# Side-chain preferences of a nanobody against a Tox-REase-7 domain

The target is a Tox-REase-7 domain-containing protein from Actinomycetes.

Target sequence: MAGVRAAGTTGESLAGIVKNTTRIPSASGKAAYRIPDELNSSVLGEVKNVGSLGYSSQIRDFHTYAVTNDLEFVLYVRPSTVFRGQLAQLEKYGGVTRVDVPGL

Starting nanobody, numbered sequentially like the target: QVQLVESGGGLVQAGGSLRLSCAASRSISRGLIVGWYRQAPGKQRELVADISSKGSTNYADSVKGRFTIARDNAKNTAYLQMNSLKPEDTAVYYCNAHAYLLPDGDLWGQGTQVTVSS

All structures and effects described here come from computation, and none has been measured.

## CDR3 and CDR1 near target V67

The first mutant, A99->G in CDR3, gives a predicted loss. Alanine rests its methyl group on target V67, whereas glycine makes no lasting contact. Removing this small hydrophobic contact, and perhaps loosening the loop, probably explains the result. The starting design remains the running best.

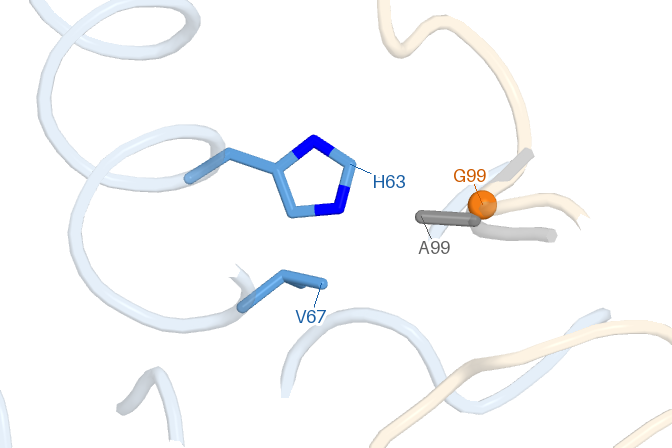
A99->G beside target H63 and V67, with the old side chain in gray, the new one in orange and target residues in blue. The close-ups each come from a single predicted structure, whose polar contacts are dashed; some don't hold up in repeat predictions, and the text doesn't count them.

G31->H in CDR1 is predicted to strengthen binding. Glycine only grazes target G94 and G95, but histidine lies against target A66 and V67 and hydrogen bonds to the backbone of L71. Binder K54 and S56 gain contacts around target K92 and Y93, while binder R26 and R30 lose some around target D70. A ring that offers both a flat surface and a polar nitrogen seems to outweigh those losses, and H31 joins the running best.

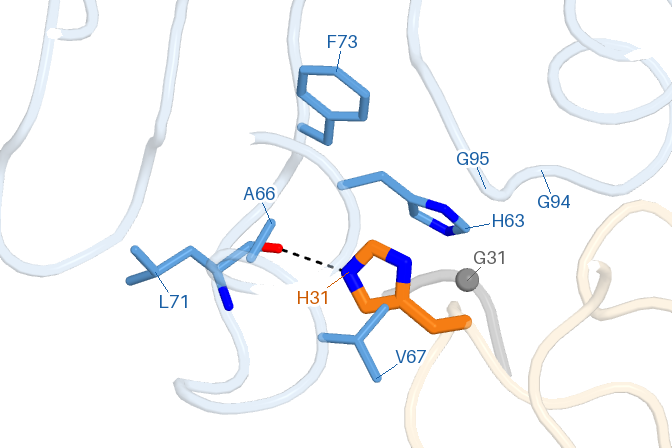
G31->H with target A66, V67, L71, G94 and G95.

## CDR3 and CDR2 along the target's Q86–Y93 helix

L101->F in CDR3 brings a large predicted loss. Leucine sits against target Y55 and Q86, and its backbone hydrogen bonds to target R60. Phenylalanine keeps the packing and reaches target Q89, but the hydrogen bond disappears, suggesting that the ring shifts the loop.

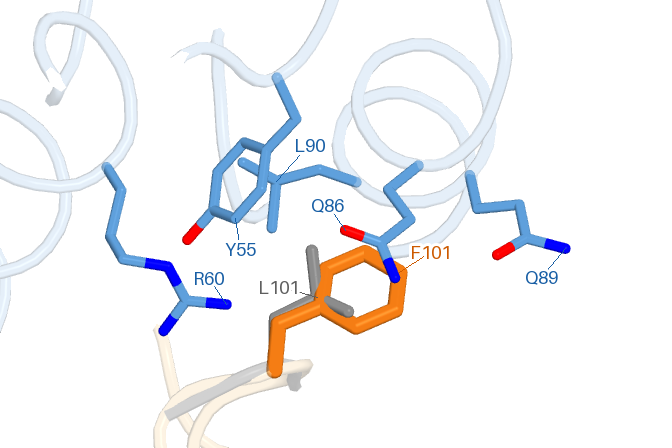
L101->F with target Y55, R60, Q86 and Q89.

Combining S53->P in CDR2 with L101->A is predicted to weaken binding greatly. Proline, like serine, only brushes target Y93 and G94, although binder S56 nearby loses its hold on target K92 and Y93. Alanine retains target Y55 but loses Q86 and R60. Either a stiffened CDR2 or an underfilled site at 101 could be responsible.

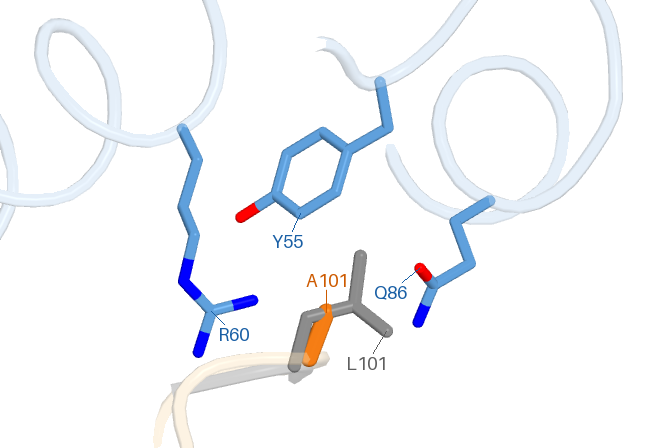
L101->A with target Y55, R60 and Q86.

The mutant carrying S29->G, I33->V and Y100->M also shows a large predicted loss. Binder position 29 stays marginal to target D70, and the shorter valine at 33 nearly loses target Y93. Methionine touches the same target residues as tyrosine, Q89, L90 and Y93, but without a rigid ring. Poorer packing around target Y93 is a plausible cause, though the mutations cannot be separated.

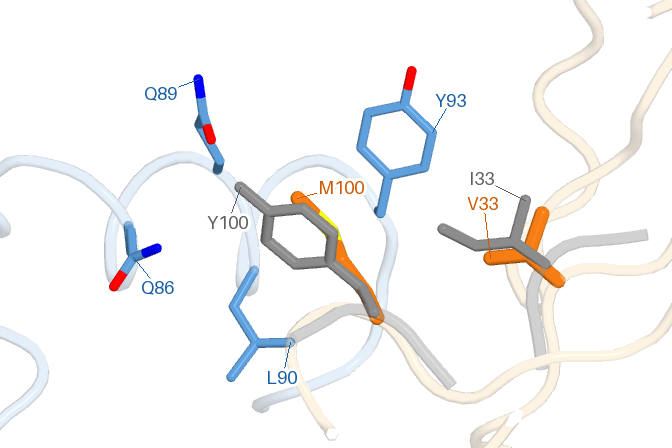
Y100->M and I33->V with target Q89, L90 and Y93.

With S56->M and L101->R, predicted binding falls steeply. Serine hydrogen bonds to the backbone of target K92 and touches both K92 and Y93, while methionine keeps only the K92 packing. Arginine holds target Q86 but loses Y55 and R60, and binder L102 also leaves R60. A positive charge near that target arginine may add to the cost.

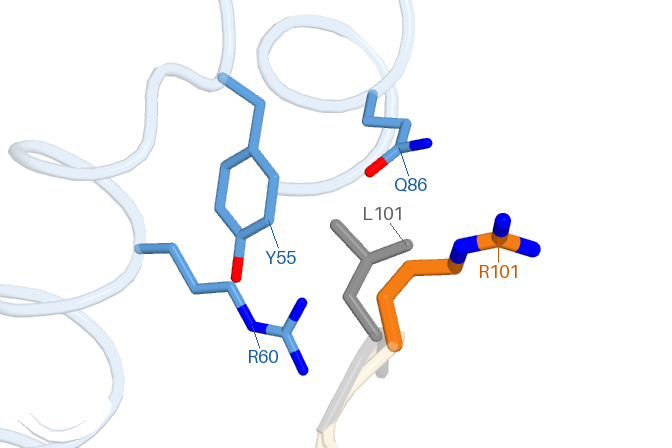
L101->R with target Y55, R60 and Q86.

S56->D together with L101->M is likewise predicted to weaken binding sharply. Aspartate scarcely reaches target K92 or Y93, despite the lysine's opposite charge. Methionine preserves packing on target Y55 and Q86 and adds L90, yet binder positions 101 and 102 both lose target R60. Similar size and hydrophobicity may therefore be insufficient at 101, although the aspartate confounds the comparison.

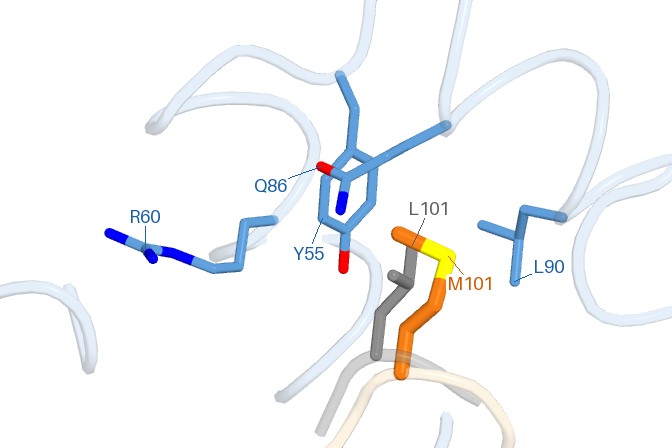
L101->M with target Y55, R60, Q86 and L90.

A large predicted loss follows S52->G, S56->D and L101->G. The glycines at 52 and 101 are left only skimming target Y93 and Y55, respectively, and aspartate touches target K92 without serine's hydrogen bond. Binder S53 gains a bond to the target Y93 backbone, which apparently cannot offset so much lost packing.

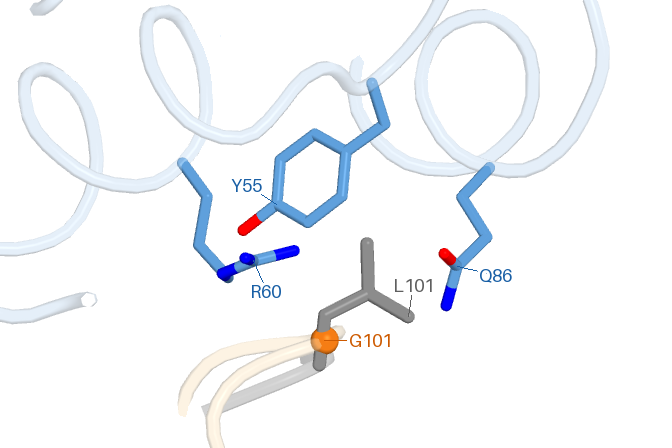
L101->G with target Y55, R60 and Q86.

S56->Y, L101->Y and L102->F together are predicted to weaken binding considerably. Tyrosine at 56 keeps only target K92, and tyrosine at 101 only target Q86. At 102, phenylalanine exchanges target R60 and H63 for T64 while retaining V67. The added bulk seems to displace the loops without improving their fit.

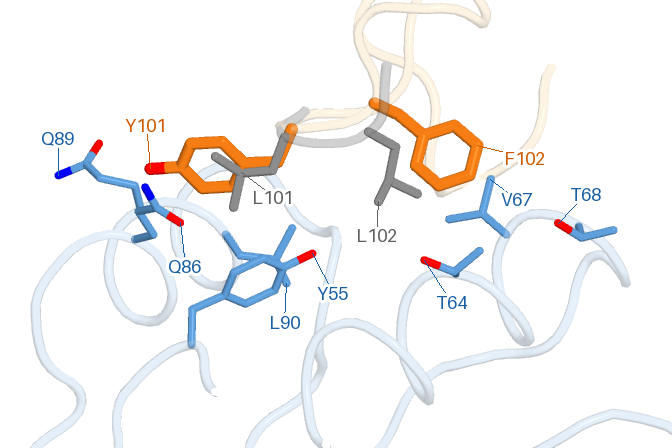
L102->F and L101->Y with target Y55, T64, V67 and Q86.

On its own, L101->Y produces a large predicted loss. The tyrosine cannot be placed with confidence, so its contacts offer no explanation. Every interpretable replacement at 101 loses the backbone bond to target R60, which suggests that leucine's shape helps position the loop. The running best still carries only G31->H.

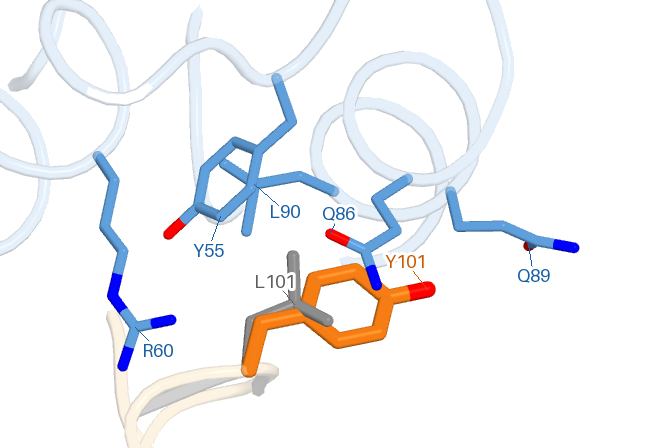
L101->Y with target Y55, R60, Q86, Q89 and L90.

## Contacts around target Y93 and the R60–T68 helix

Pairing S56->V with G105->F yields a predicted gain. Valine gives up serine's hydrogen bond but still packs against target K92 and Y93, unlike the other replacements at 56. In CDR3, where glycine made no stable contact, phenylalanine covers target T64, V67 and T68, whose methyl groups suit an aromatic face. This new surface may drive the gain, but neither mutation is tested alone. Both enter the running best.

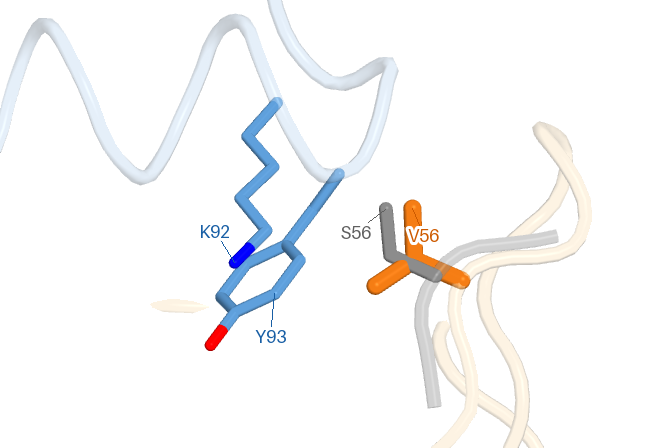
S56->V with target K92 and Y93.

R30->G with S52->N is predicted to weaken binding substantially. Arginine, which in the running best forms a salt bridge with target E72, gives way to a glycine that only grazes target G94. Asparagine loses serine's packing and backbone bond at target Y93, and binder V56 detaches from target K92 and Y93. Disruption of CDR2, extra flexibility in CDR1, or both could account for this.

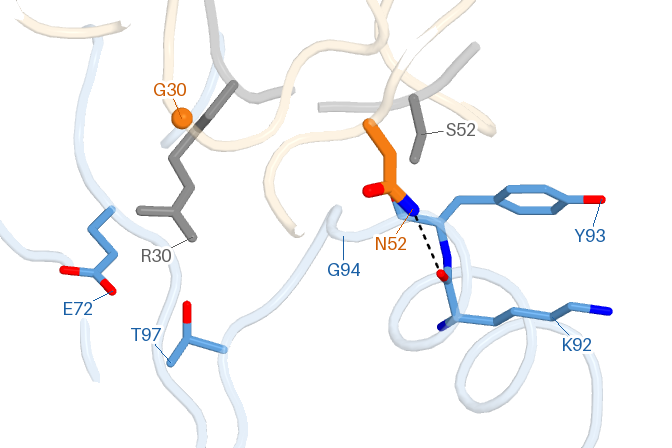
R30->G and S52->N with target E72, K92, Y93 and G94.

For S29->R, K54->M and L102->T, the result is a large predicted loss. Arginine gains a salt bridge with target D70. Methionine, however, lacks the amine with which lysine can bond to the target E91 backbone, and it also loses target Y93. Threonine keeps target V67 but not R60 or H63. The new charge pair seems unable to compensate, and the running best is unchanged.

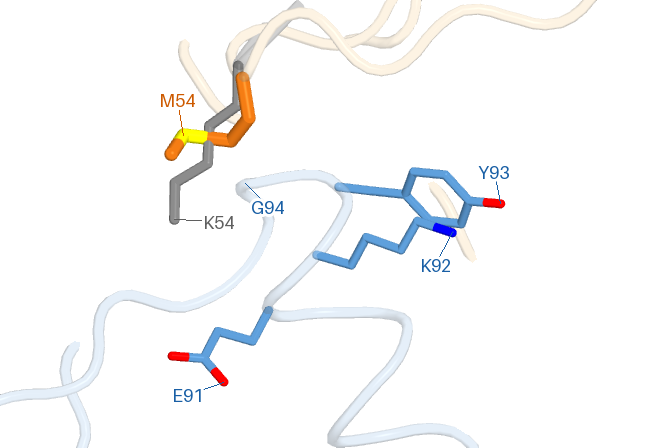
K54->M with target E91, K92, Y93 and G94.

## The R60–T68 helix and the adjoining D70 loop

L32->Y, A99->V and D104->E are jointly predicted to strengthen binding. Tyrosine reaches target V67, which leucine did not, and valine firms up what had become a glancing contact with the same residue. Glutamate, a carbon longer than aspartate, forms a new salt bridge with target R60. Binder R30 also re-engages target D70 and L71, while binder L102 leaves target V67. Better reach plausibly explains the gain, though no mutation can be singled out, and all three pass into the running best.

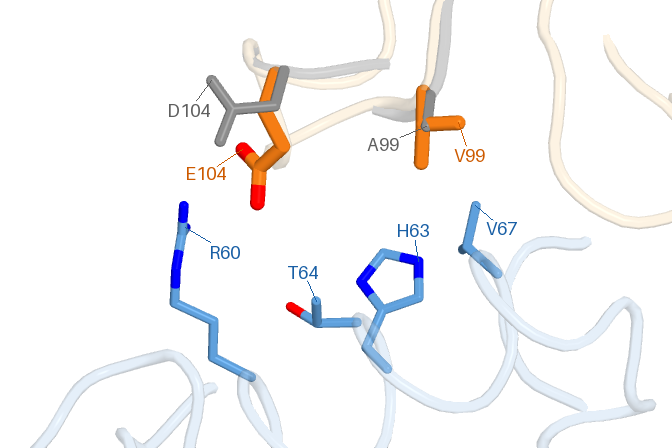
A99->V and D104->E with target R60, H63, T64 and V67.

L102->F alone gives a predicted loss. Phenylalanine keeps target H63 and T64 but trades R60 for V67. Binder Y32 loses target V67, and binder S52 and S53 lose contacts with target Y93, although hydrogen bonds appear elsewhere. Each replacement at 102 gives up target R60, so leucine probably fits this stretch better, and it is retained.

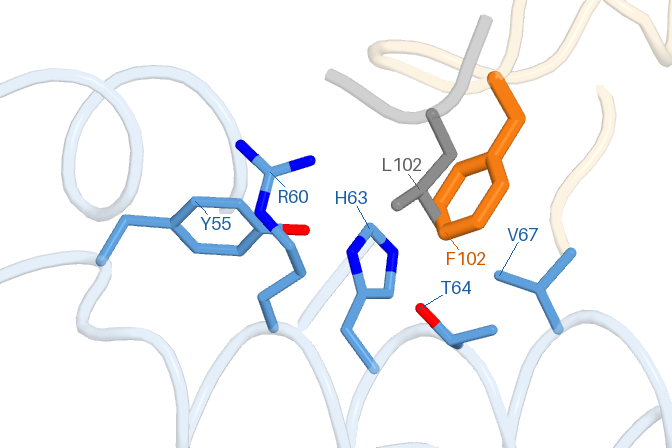
L102->F with target R60, H63, T64 and V67.

R30->I leaves predicted binding essentially unchanged. Arginine's salt bridge and backbone bond with target D70 vanish, as does its packing on target L71, and isoleucine only brushes target E72 and G94. Binder H31 gains a bond to the target G95 backbone, but other contacts are lost, so the contacts do not readily explain the tie. The salt bridge appears dispensable, though the running best keeps R30.

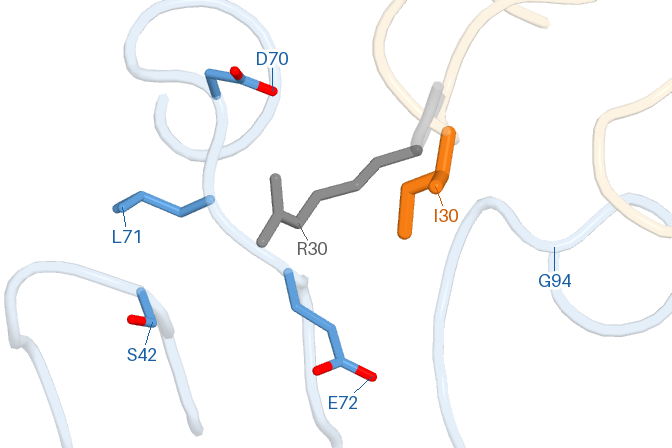
R30->I with target D70, L71, E72 and G94.

## The assembled interface

The best design carries G31->H, L32->Y, S56->V, A99->V, D104->E and G105->F. It shows a large predicted gain over the start, with a confidently modelled interface.

Final sequence: QVQLVESGGGLVQAGGSLRLSCAASRSISRHYIVGWYRQAPGKQRELVADISSKGVTNYADSVKGRFTIARDNAKNTAYLQMNSLKPEDTAVYYCNAHVYLLPEFDLWGQGTQVTVSS

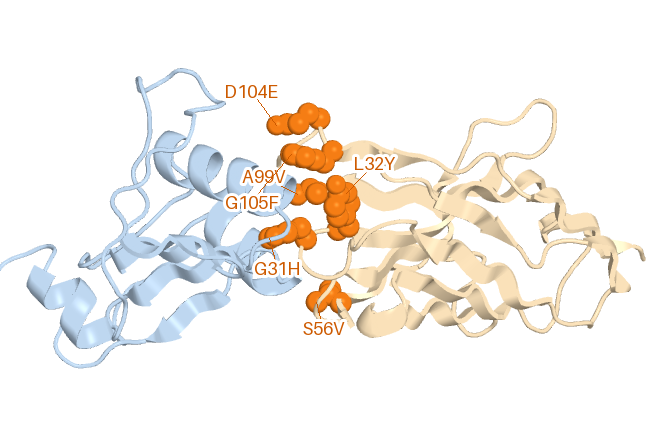
The final complex, with the target in pale blue, the binder in pale orange and side chains that differ from the start as orange spheres.

The predictions favor close coverage of two target helices. Around target V67, they favor a hydrogen-bonding ring at binder position 31, aromatic residues at 32 and 105, and a small hydrophobic side chain at 99. Near target R60, they favor leucine at binder positions 101 and 102 and glutamate at 104. Around target Y93, the preferred binder has I33 and Y100 for packing, S52, S53 and K54 for bonds to the target backbone, and a compact V56. Support is firmest at binder positions 31, 99, 101 and 102, where single mutants exist.

The changes to avoid are aromatic rings at 101 and 102, glycine at 99 and, more tentatively, any other replacement of L101 or loss of packing on target Y93. Charge pairing with target D70 appears optional and is not predicted to make up for a poorer fit against the helices.